# Fitting a nanobody to a helical patch of mixed charge

How can one binder satisfy opposite charges and the nonpolar surface between them? This mostly helical site on interleukin-1 receptor-associated kinase-a from Plakobranchidae combined arginines and glutamates with aromatic and aliphatic side chains. All structures and binding outcomes described here were computed by a prediction model, not measured.

Target sequence: MYSLNKGKTMSSSQWGSLSSGSKTKAKDSIANKSLCEIDYSVTLALIRNMDCDNGWIELASKCQYIAQQIFRLKEMRYKPNGSPTDTLLWELGCEGYKVKDLYEKLKEIRRLREVEILEEYGNVSDF

Starting nanobody, numbered sequentially along the chain: EVQLQASGGGFVQPGGSLRLSCAASGSLFKYLDMGWFRQAPGKEREFVSAISSSSSGSSYYADSVKGRFTISRDNSKNTVYLQMNSLRAEDTATYYCAPVLNIRSRYGADYWGQGTQVTVSS

Each variant was built on the best design so far, called the incumbent, and compared with it. Mutations always refer to the binder.

## CDR1 and its neighbours, from Arg48 to the glutamates

Applied to the starting binder, D33Y was predicted to be highly detrimental to binding. Asp33, in CDR1, had formed a salt bridge with the target's Arg48. Tyrosine removed the negative charge and added bulk, and the model could no longer place the binder reliably.

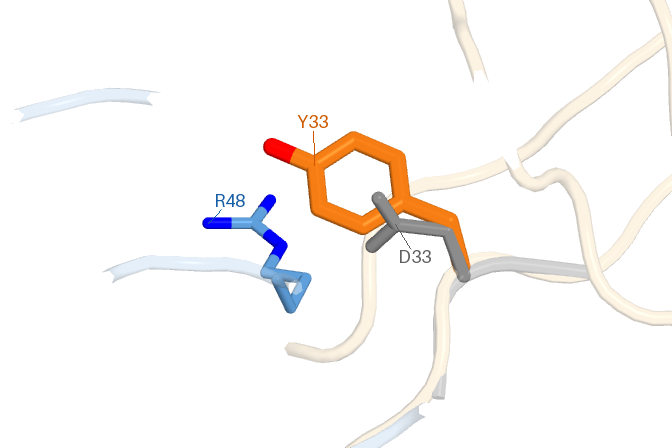
D33Y overlaid on the earlier pose near Arg48, with the old side chain gray, the new one orange and target residues blue. Dashes in these pictures mark polar contacts in a single prediction; the text counts only contacts that most of the models share.

The Y31H+Y107L form was expected to grip the target far less tightly. Tyr31, in CDR1, had lain against the target's Glu116, Ile117 and Glu120, hydrogen bonding to both glutamates and, through its backbone, to Arg113. Tyr107, in CDR3, had touched the target's Asn81. Histidine's smaller, more polar ring may have covered Ile117 poorly, but no dependable pose emerged and either mutation could have been responsible.

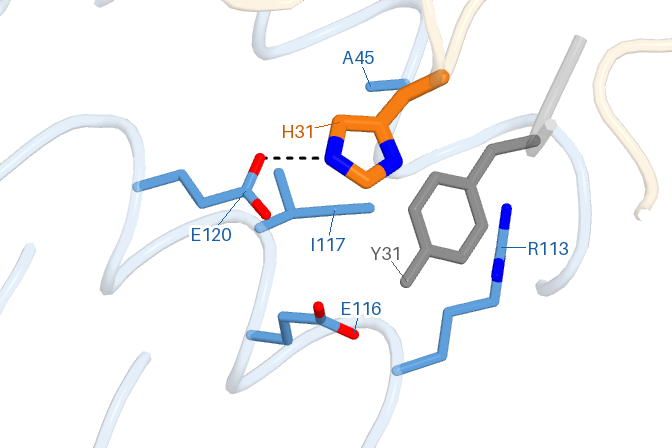
Y31H beside the target's Arg113, Glu116, Ile117 and Glu120.

The predicted effect of Y31N+Y111V was much weaker binding. Asparagine could still hydrogen bond but lacked Tyr31's broad ring, while valine shortened the CDR3 side chain that had rested on the target's Tyr40. Lost contact area at either position might explain why the binder found no settled placement.

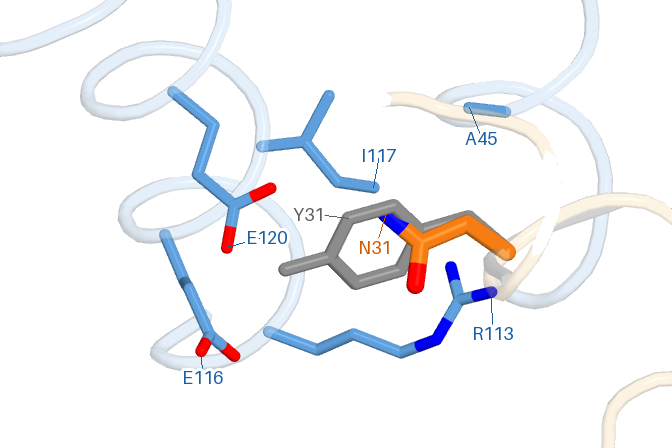
Y31N overlaid on the earlier pose near the target's Arg113, Glu116, Ile117 and Glu120.

D33L was predicted to harm binding severely, again leaving the pose uncertain. Leucine is close to aspartate in size but cannot form a salt bridge with the target's Arg48. Together with the tyrosine result, this suggested that position 33 needed its charge.

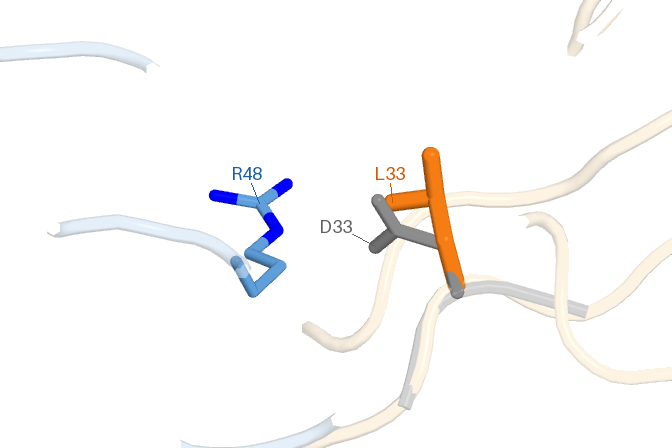
D33L overlaid on the earlier pose beside the target's Arg48.

The L28D+S52G form was modelled as holding the target much more loosely, with no trustworthy pose. Aspartate put a charge where Leu28, in CDR1, had met the target's nonpolar Val42. Glycine removed the hydroxyl of Ser52, a CDR2 residue that had hydrogen bonded to the target's Arg48. Both changes were plausibly costly.

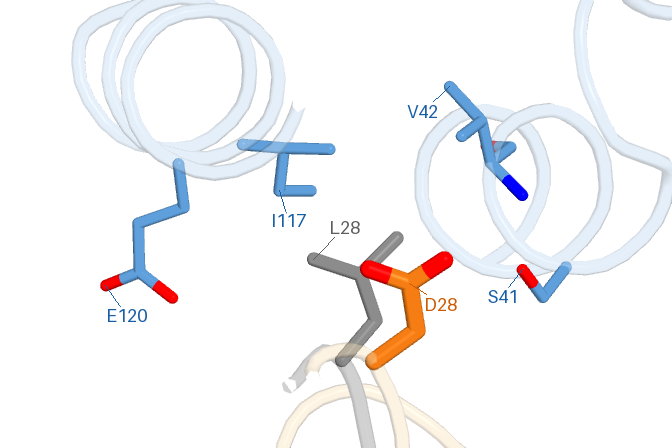
L28D overlaid on the earlier pose near the target's Ser41, Val42, Ile117 and Glu120.

## Around the helix bearing Tyr40 and Ala45

With Y107D+Y111W, binding was predicted to get neither stronger nor weaker. The pose shifted, and Asp107 found no lasting partner where tyrosine had touched the target's Asn81. Trp111 kept the contact with the target's Tyr40. The Asn81 contact thus seemed dispensable, unless tryptophan had compensated for it. The starting design remained the incumbent.

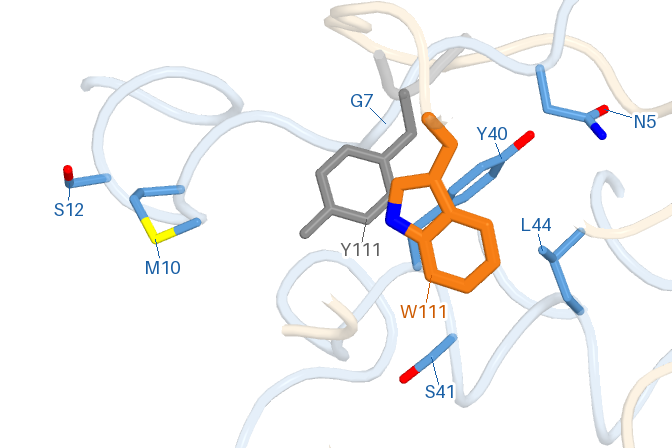
Y111W with target residues including Tyr40, Ser41 and Leu44.

Applied to this binder, L32V+Y111F was predicted to be detrimental. Leu32, in CDR1, had nestled against the target's Leu44 and Ala45, which the shorter valine may have struggled to reach. Phenylalanine retained the ring that had met the target's Tyr40. The pose was too uncertain to show which change mattered.

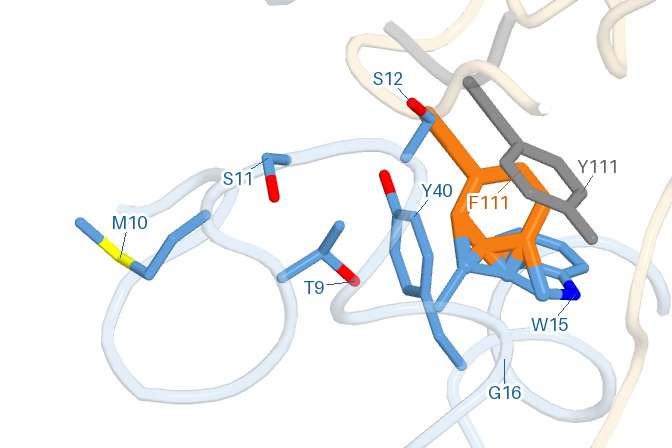
Y111F with target residues including Met10, Trp15 and Tyr40.

The L28I+Y31F form was expected to grip the target more tightly, and it became the incumbent. Where Leu28 had touched only Val42, Ile28 also reached the target's Ser41, Glu120 and Tyr121. Phe31 gave up the hydrogen bonds to the glutamates but still lay against Glu116, Ile117 and Glu120 and kept its backbone bond to Arg113. The tyrosine hydroxyl was therefore not essential in this setting.

As the pose shifted, the binder's Ser27 gained a hydrogen bond to the backbone of the target's Glu120, while Leu32 lost contact with Leu44. A closer nonpolar fit may have outweighed these losses, though this variant could not divide the credit between its mutations.

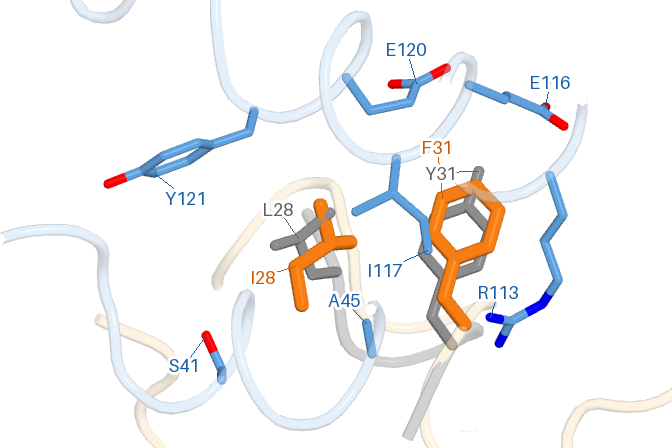
L28I and Y31F near the target's Ser41, Arg113, Glu116, Ile117, Glu120 and Tyr121.

## CDR2, CDR3 and the middle of the site

The computed effect of S53W+L101Y was far weaker binding. Ser53, in CDR2, had hydrogen bonded to the target's Arg48, and Leu101, in CDR3, had leaned on the target's Leu44 and Ile47. Larger aromatic side chains may have crowded either spot, and the model settled on no clear arrangement.

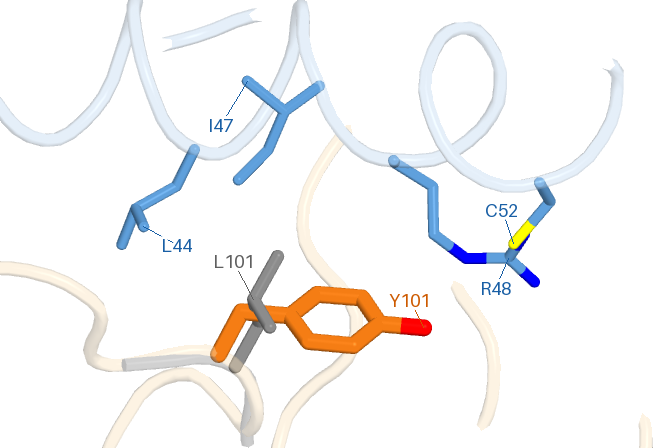
L101Y near the target's Leu44, Ile47, Arg48 and Cys52.

R106Y was predicted to be beneficial for binding and joined the incumbent. Neither arginine nor tyrosine at this CDR3 position touched the target consistently. The pose shifted, perhaps through a change in the loop's shape or charge, but direct contacts did not explain the gain.

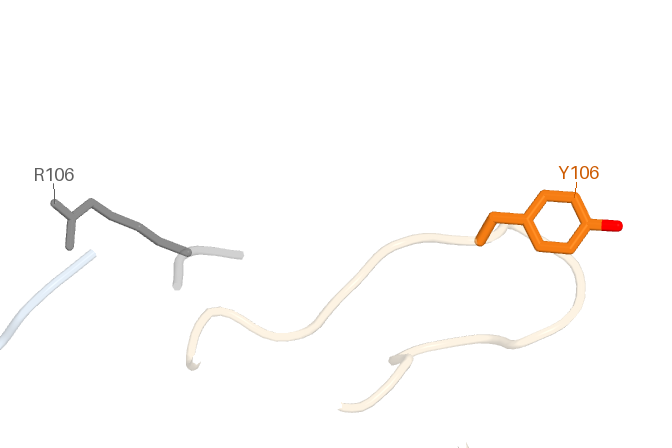
R106Y, with the old binder overlaid on the new pose and no target residue close enough to draw.

The L32P+S54N form was computed to bind much less tightly, without a reliable pose. Leu32 had by then been resting on the target's Ser41 and Ala45, while Ser54, in CDR2, had only grazed Arg48. Proline would both shrink the contact and constrain the CDR1 backbone, making it the likelier cause, though asparagine could have contributed.

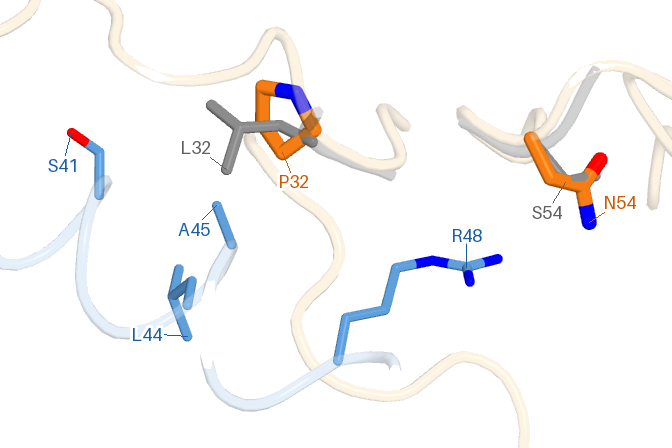
L32P and S54N overlaid on the earlier pose near the target's Ser41, Leu44, Ala45 and Arg48.

## CDR1 and CDR3 on either side of Ser41

The expected effect of the reversion I28L was weaker binding. Leucine still touched the target's Val42 and Glu120 but lost Ser41 and Tyr121, and in the shifted pose the binder's Leu32 traded Ser41 for Leu44. This variant isolated position 28. Because the two residues are isomers, isoleucine's advantage probably came from its shape, with a branch nearer the backbone.

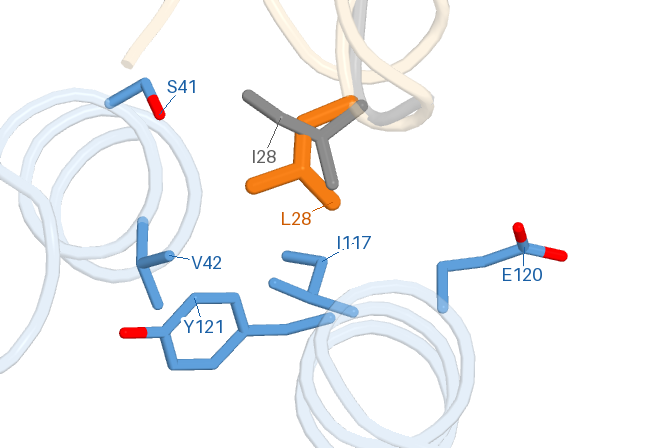
I28L, with the old binder overlaid on the new pose near the target's Ser41, Val42, Glu120 and Tyr121.

Applied to the incumbent, L32S was predicted to be very damaging, and the binder's placement became doubtful. A small polar serine could hardly supply leucine's nonpolar surface against the target's Ser41 and Ala45. As a lone mutation, it showed that position 32 mattered in its own right.

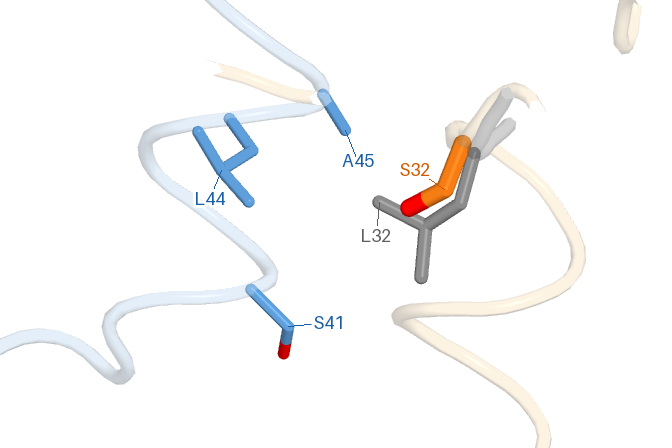
L32S overlaid on the earlier pose near the target's Ser41, Leu44 and Ala45.

The S27Y+Y111D form was expected to hold the target far more weakly. Ser27, in CDR1, had sat against the target's Glu120 and bonded to its backbone, a close approach that might not accommodate tyrosine. Aspartate replaced the ring next to the target's Tyr40 with a small charged group. No convincing pose was available to separate these effects.

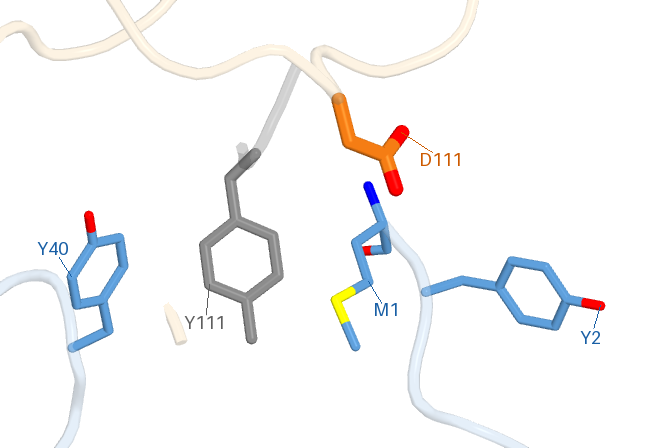
Y111D overlaid on the earlier pose near the target's Met1, Tyr2 and Tyr40.

The predicted effect of R104Y+Y111L was much stronger binding, and this variant became the incumbent. In a shifted pose, Leu111 kept the contact with the target's Tyr40 and added Ser41, so an aromatic ring was not required there. Position 104, in CDR3, made no persistent target contact before or after. Leucine offered the visible explanation, but an indirect contribution from Tyr104 could not be excluded.

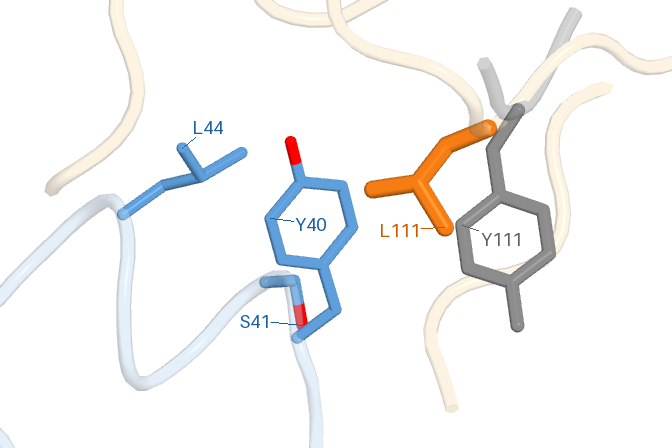
Y111L beside the target's Tyr40, Ser41 and Leu44.

S27H+L32Y was predicted to be strongly detrimental and gave no well-defined pose. Histidine may have disrupted Ser27's bond to the backbone of the target's Glu120, and tyrosine may have overfilled Leu32's space beside the target's Ser41 and Ala45. Neither mutation was tested alone.

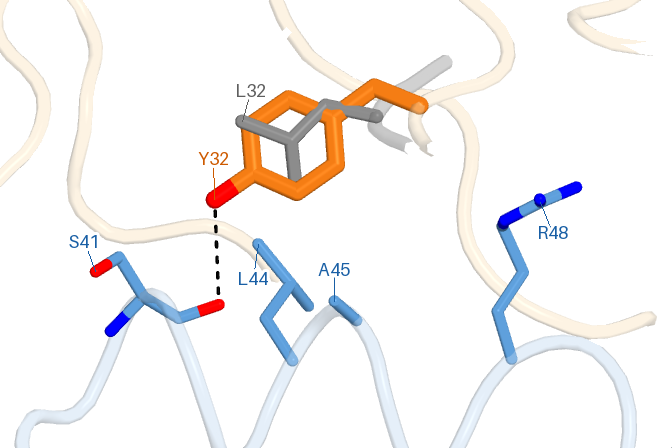
L32Y near the target's Ser41, Leu44, Ala45 and Arg48.

## The interface as a whole

The best design carried L28I+Y31F+R104Y+R106Y+Y111L. Its interface was modelled with confidence, and it was predicted to bind far better than the starting nanobody.

Its sequence: EVQLQASGGGFVQPGGSLRLSCAASGSIFKFLDMGWFRQAPGKEREFVSAISSSSSGSSYYADSVKGRFTISRDNSKNTVYLQMNSLRAEDTATYYCAPVLNIYSYYGADLWGQGTQVTVSS

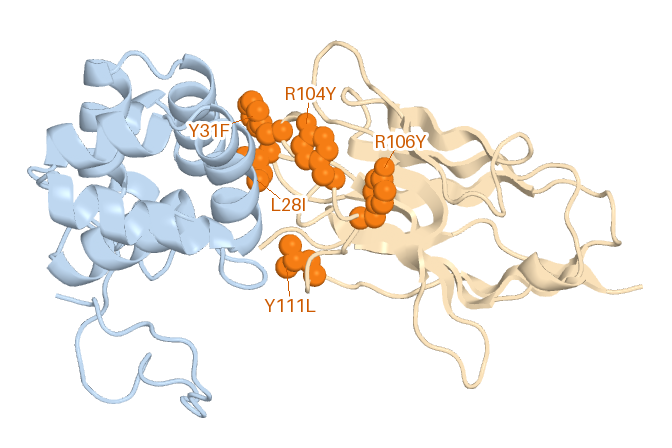
The whole complex, with the target pale blue, the binder pale orange and side chains that differ from the start as orange spheres.

The predictions favored a binder that met the target's Arg48 with a negative charge at position 33, supported by hydrogen bonds from Ser52 and Ser53. Near the target's glutamates, the favored design placed Lys30 in a salt bridge with Glu116 and a small Ser27 against the backbone of Glu120.

Elsewhere, the predictions favored well-fitted nonpolar side chains: Ile28 against the target's Val42 and Tyr121, Phe31 across Glu116, Ile117 and Glu120, Leu32 against Ser41 and Ala45, and Leu111 against Tyr40 and Ser41. Tyrosine also did better than arginine at position 106, and possibly at 104, without steady target contact.

The clearest changes to avoid were removing the charge of Asp33 and replacing Leu32, where every substitute appeared in a poorer variant. Evidence from paired mutations also argued, less firmly, against polar replacements at 28 and 31, bulky residues at 27 and 53, and valine or aspartate at 111.